Designing a nanobody against an S1 motif domain-containing protein

An arginine projects from a strand of the target, an S1 motif domain-containing protein, offering a charged tip for salt bridges and a long stem for packing. Nearby lie two phenylalanines and a leucine, bordered by acidic and basic residues.

Target sequence: MRDIIGKGGATIRGISEQTSATVDIDDSGLVKIYGQDKDSCQAALKMIEEITAEAEIGKIYEGTVARIVDFGAFVTFLPGVDGLVHISQIADERVEKVTDYLSEGQKIQVVVLDVDQRGRVKLSIKEVKNAQQPA

Starting nanobody sequence: QVQLQESGGGLVQPGGSLRLSCAASGRTDNISYMSWFRQAPGKEREFVATADAVDGETFYADSVQGRFTVSRDNAKNTVYLQMNSLKPEDTAVYYCAIAALTPSRTYDFYWGQGTQVTVSS

In silico complex, binder last:
Amino acid sequence: MRDIIGKGGATIRGISEQTSATVDIDDSGLVKIYGQDKDSCQAALKMIEEITAEAEIGKIYEGTVARIVDFGAFVTFLPGVDGLVHISQIADERVEKVTDYLSEGQKIQVVVLDVDQRGRVKLSIKEVKNAQQPA
Amino acid sequence: QVQLQESGGGLVQPGGSLRLSCAASGRTDNISYMSWFRQAPGKEREFVATADAVDGETFYADSVQGRFTVSRDNAKNTVYLQMNSLKPEDTAVYYCAIAALTPSRTYDFYWGQGTQVTVSS
């Protein structure tokens, strides 16, 4: 809900302006999309799906390191969504300092390990190899 | 905004114990991680321990593993650091820090003012 609305509703206005569709959210949280043609509505739906995309457990994403802390790194892996790579999830060997492996702004591959009830996402770098399988 | 207040510091002899508290006030419903850091005179601030505010998982720096325990009281929005078997090397200002999940699904970070712990004979 709040991800669709954005910071004070700017995200909704941006979608409406870019797609020429009207996007409305009622008190119940129902999202209504109105447009003059299928192309306008489809564009708005695509933008809403990107903003509301949920982390899928086991799926690999390309993320950008947003903030390094001593117990891990916060990584942006979807537009406007951060998850935590715990220090134990950076590499198979013991990692003493996150900064020995990662830098802010670095692009990395991560896999989603878990999503909790508050929407917090736990990510892994070291488990990416296990999520990749031959066809 | 979240405000953090540490307490429980003081002077203690080697081998002694202290329990630090960090009370969070303001907007506390989105706190995700609560951590302790410390800074000794002339040294960089270093990590001590963290607790996941939702599931309770903990992580400790090697230098304090087995001697320090982090815990939480969710009803009071308070995190504790139980420090046992204290050594002179543990002398520092101890800081509480939190990471809070924003409505836009990024994290904001907040720091307390610190509480002095002195371990001396």

Nothing here is measured: the structures and binding effects are all computational predictions. Residues are numbered sequentially along each chain, not by an antibody scheme. Each design is made from, and compared with, the best design so far.

Q: What happens to binding if we go with R105G?

A: It is predicted to improve. In the binder's CDR3 loop, R105 forms a salt bridge with target D3, rests against V81 and hydrogen-bonds to the G119 backbone. Glycine keeps only the backbone-to-backbone hydrogen bond with target D82. Binder L101 now meets target R120 and binder T106 meets target G80, while binder F109 leaves target V69. Removing the side chain may let the loop settle better. R105G is carried forward.

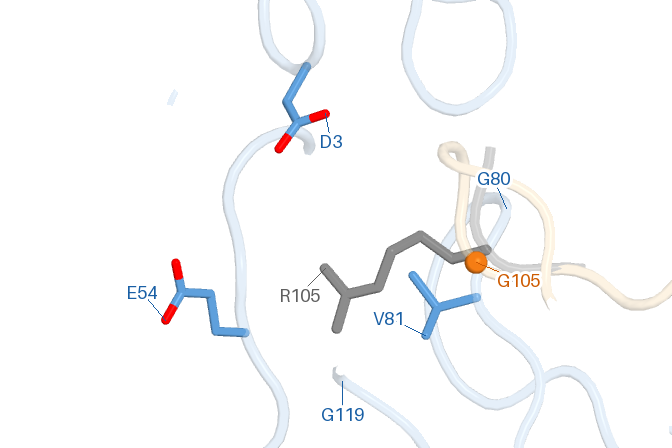
R105G near target D3, V81 and G119, with the old side chain in gray, the new residue in orange and target residues in blue. These views use one predicted model apiece and draw its polar contacts as dashes; the discussion ignores those that don't recur across predictions.

Q: Should N30H+V54P be avoided?

A: Yes, predicted binding drops sharply. Binder position 30, in CDR1, only grazes target R118 either way. In CDR2, V54 lies against target R118 and R120, whereas proline hardly reaches them. Lost packing or a constrained backbone could be responsible, despite added framework contacts, but neither mutation is tested alone.

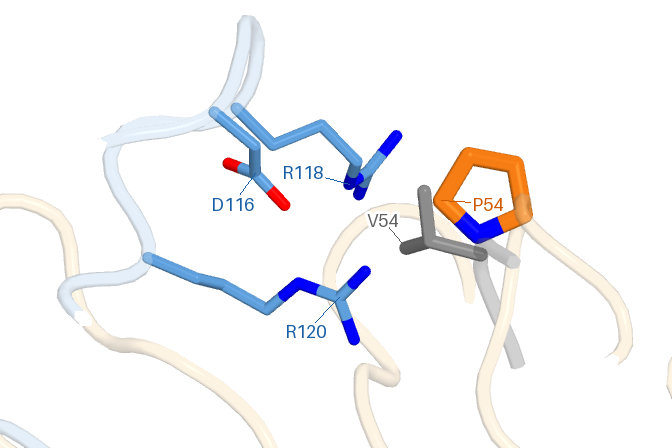
V54P beside target D116, R118 and R120.

Q: How is the thermodynamic favourability of binding affected by S32N?

A: It goes down steeply in the prediction. Binder S32, in CDR1, makes a backbone hydrogen bond to target R120. With asparagine, no reliable bound arrangement emerges, so the contacts cannot explain why so modest a change costs so much.

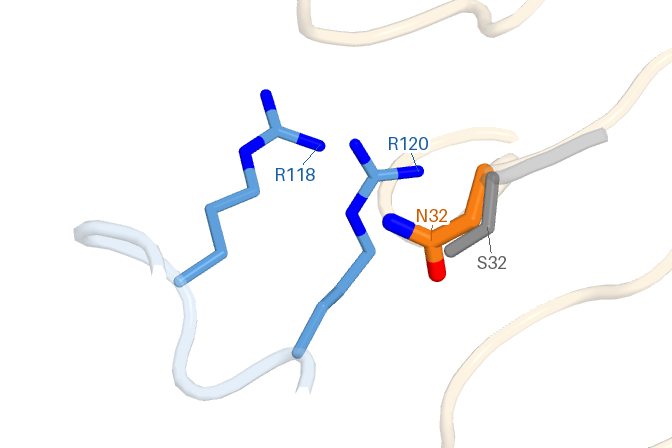
S32N beside target R118 and R120.

Q: Is Y33W+Y107S a gain-of-affinity change?

A: No, it greatly reduces predicted affinity. Binder Y33 covers the target's hydrophobic F71, F74 and L84, while binder Y107 leans on target F74 and D82. The variant cannot be placed with confidence. Enlarging one ring and removing the other plausibly spoils the fit around target F74.

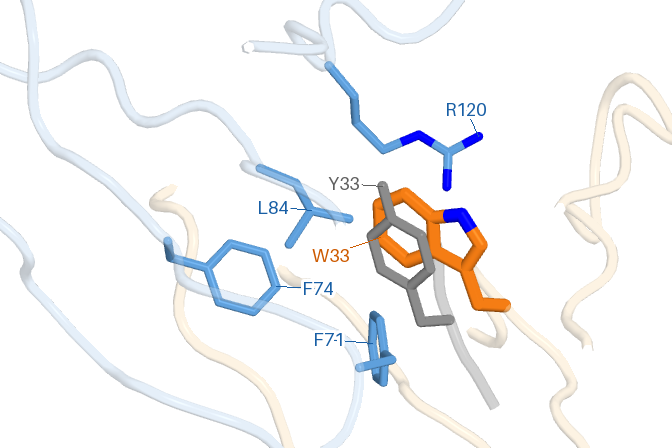
Y33W among target F71, F74, L84 and R120.

Q: Is the interaction with the target likely to be reinforced by S32G+G105R?

A: No, it is predicted to be badly undermined. Binder G32 retains the backbone bond to target R120, and the restored R105 keeps its bond to target D82 and regains V81. Binder T106 loses target G80, but other contacts appear, including a salt bridge from binder D52 to target K122. These changes do not readily explain the drop.

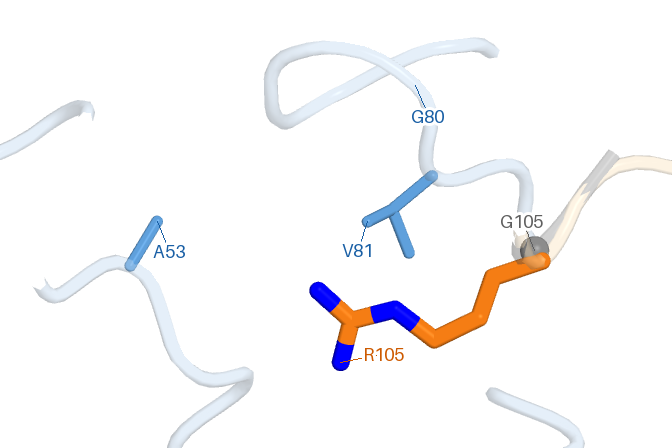
G105R near target A53, G80 and V81.

Q: Can S32W+T106R be regarded as beneficial for engagement of the target?

A: No, it is computed to be highly detrimental. Binder S32 bonds to target R120, and binder T106 nestles against target G80 and D82. Both replacements are much bulkier and might crowd the interface, though there is no dependable structure to confirm it.

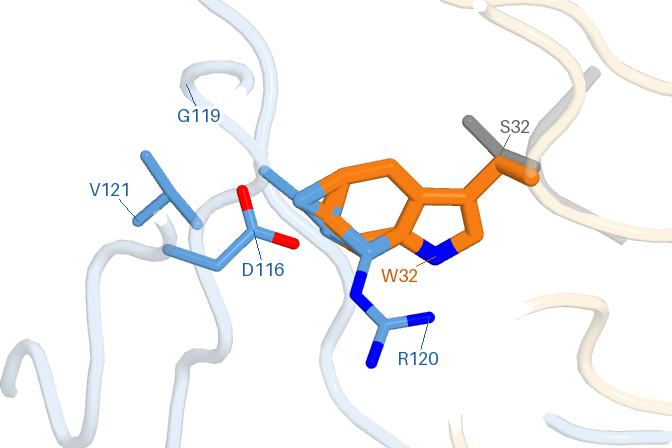
S32W near target D116, G119, R120 and V121.

Q: What happens to binding with L101I?

A: Predicted binding gets weaker. Either residue at this CDR3 position lies against target R120, so the contact itself survives. Isoleucine branches closer to the backbone, which may suit the loop or the arginine's stem less well.

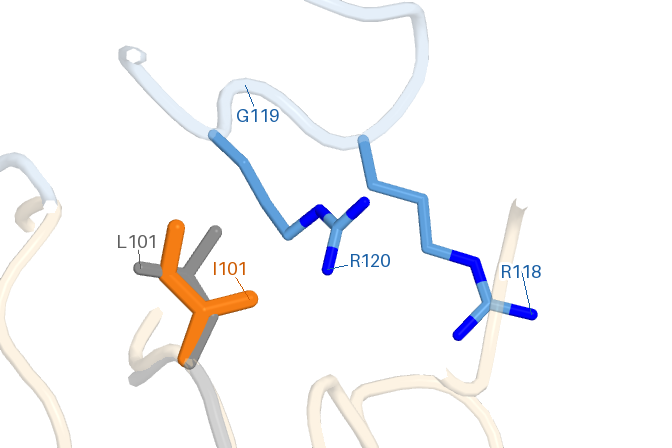
L101I beside target R118, G119 and R120.

Q: Should Y107R+F109D be avoided?

A: Yes, modelled binding falls heavily, leaving the complex uncertain. Binder Y107 touches target F74 and D82, and binder F109 touches target R67 and F74. The new charges look complementary to target D82 and R67, but probably cannot replace the aromatic packing around F74.

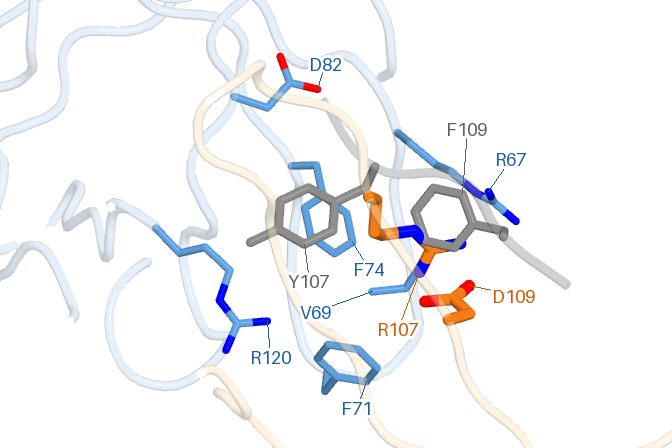
Y107R+F109D near target R67, F74 and D82.

Q: How does L101V affect the thermodynamic favourability of binding?

A: It is predicted to go far down. Binder L101 rests on target R120, while the valine variant finds no convincing placement. Valine branches like isoleucine but is shorter, so its larger penalty suggests that both shape and reach matter.

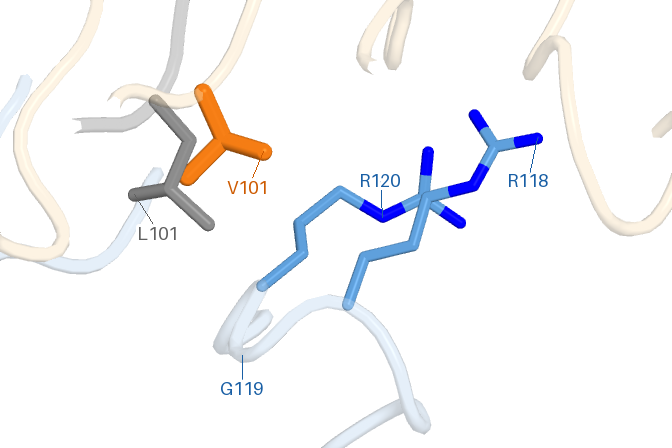
L101V beside target R118, G119 and R120.

Q: Is N30G+E57D a gain-of-affinity change?

A: Yes, predicted affinity improves. Binder position 30 still just brushes target R118, and position 57, in CDR2, has no lasting target contact before or after. Elsewhere, binder Y33 gains a hydrogen bond to target R120, and binder D29 loses its backbone bond to target R118. The benefit seems indirect, perhaps through loop rearrangement, and cannot be assigned to either mutation. Both join R105G in the best design so far.

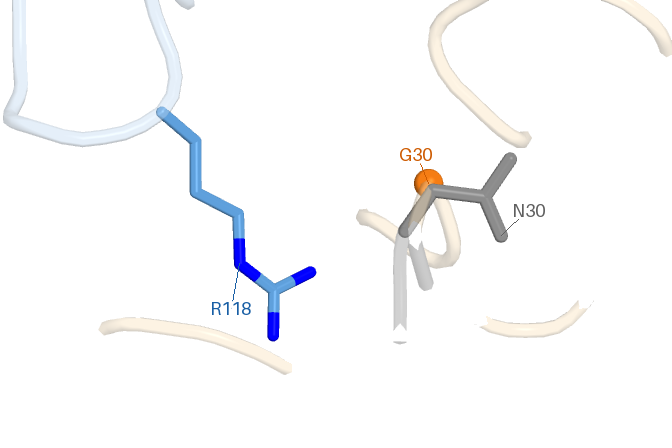
N30G beside target R118.

Q: Is the interaction likely to be reinforced by T50V+G105R?

A: No, it is expected to stay about the same. Binder V50 sits against target F71, as the similarly shaped threonine does. Binder R105 adds salt bridges to target D3 and E54 and contact with V81. Binder D29 recovers its bond to target R118, while binder Y33 loses its bond to target R120. Gains and losses may cancel, and the pair is not kept.

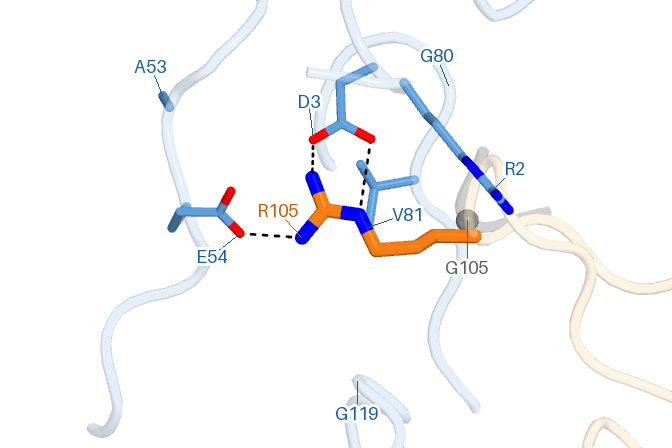
G105R near target D3, E54 and V81.

Q: Can L101D be regarded as beneficial for target engagement?

A: No, it is predicted to be very detrimental. Aspartate might seem a natural partner for target R120, yet no trustworthy complex results. Together with the isoleucine and valine designs, this suggests that binder position 101 depends on leucine's particular nonpolar fit.

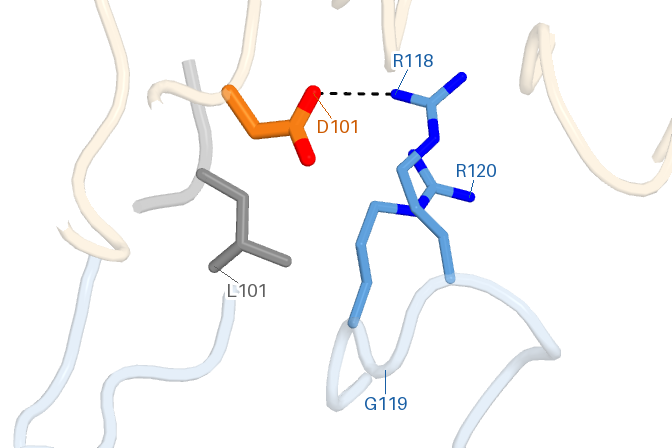
L101D beside target R118, G119 and R120.

Q: What happens to binding if we choose T102G+G105R?

A: It gets weaker in the model. Binder position 102 makes no persistent target contact as either residue. Binder R105 regains the salt bridge to target D3 and the contact with V81, keeping the D82 backbone bond. The contacts do not account for the decline, though a change in CDR3 flexibility might.

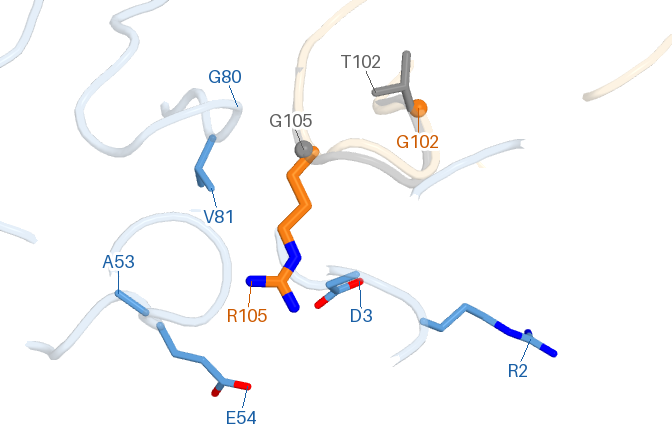
T102G+G105R with target D3, E54, G80 and V81.

Q: Should Y33N be avoided?

A: Yes, computed binding drops a long way. Binder Y33 spans target F71, F74 and L84 and hydrogen-bonds to R120, whereas asparagine reaches only F71. Binder I31 and V54 also lose their hold on target R118, although binder L101 picks up target G119. A small polar side chain apparently cannot cover this hydrophobic patch.

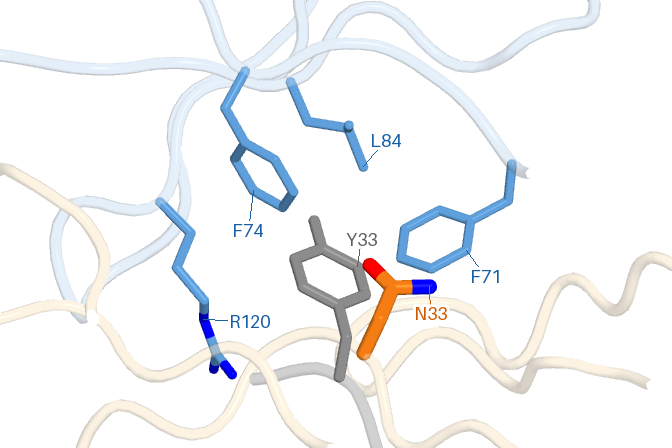
Y33N among target F71, F74, L84 and R120.

Q: How is the favourability of binding affected by Y33R+D52S?

A: Predicted favourability plunges, and the bound position is unresolved. The binder gives up both the Y33 ring and the D52 carboxylate that pairs with target R120. A new positive charge near that arginine may add repulsion, although the separate effects are unknown.

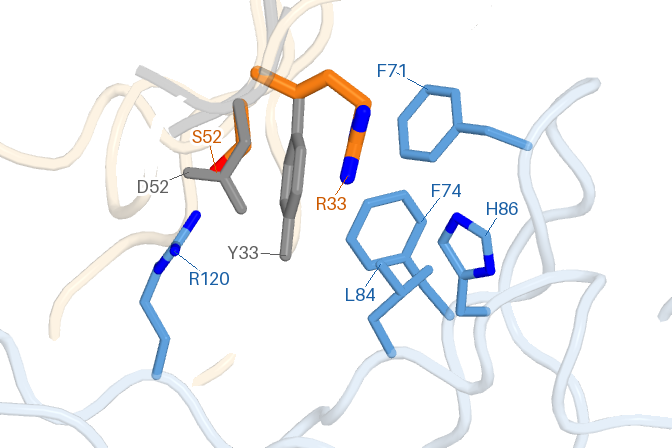
Y33R+D52S laid onto the earlier design's pose, near target F71, F74, L84 and R120.

Q: Is S32Y+S104Y a gain-of-affinity change?

A: No, it reduces expected affinity. Binder Y32 exchanges the backbone bond to target R120 for a hydrogen bond to D116 and packing against D116, R118 and R120. Binder Y104 merely skims target G80. Other contacts form, but binder I31 and V54 disengage from target R118, which may outweigh the gains. Since tyrosine can be accommodated, bulk alone seems unlikely to explain the results at position 32.

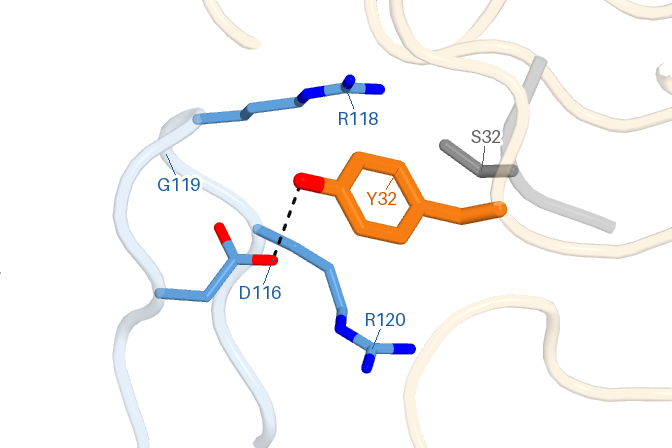
S32Y beside target D116, R118, G119 and R120.

The best design overall carries N30G+E57D+R105G. It is predicted to bind far better than the starting nanobody, with moderate confidence in the modelled interface.

Final sequence: QVQLQESGGGLVQPGGSLRLSCAASGRTDGISYMSWFRQAPGKEREFVATADAVDGDTFYADSVQGRFTVSRDNAKNTVYLQMNSLKPEDTAVYYCAIAALTPSGTYDFYWGQGTQVTVSS

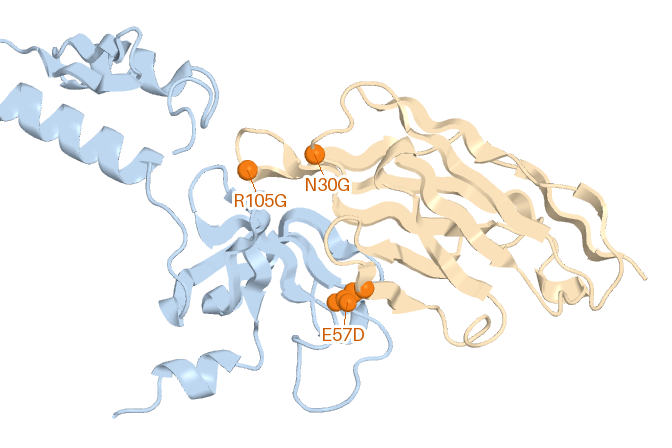
The final complex, with the target in pale blue, the binder in pale orange and the changes N30G+E57D+R105G as orange spheres.

The predictions favour aromatic cover for the target's hydrophobic patch: binder Y33 across F71, F74 and L84, with binder Y107 and F109 around target F74. Binder T50 and F59 add packing against target F71. Around target R120, they favour a binder with serine at 32 and leucine at 101, supported by the Y33 hydrogen bond, V54 packing and the D52 salt bridge. The binder's acidic D55 and D62 pair with target K122 and R94, though neither is varied.

At binder position 105, the predictions favour glycine, which preserves the backbone bond to target D82, and they favour G30 and D57 as a pair. They argue against trading the central aromatics for small or charged residues, changing the shape of L101, or replacing S32. For this target, a close fit appears to count for more than extra salt bridges.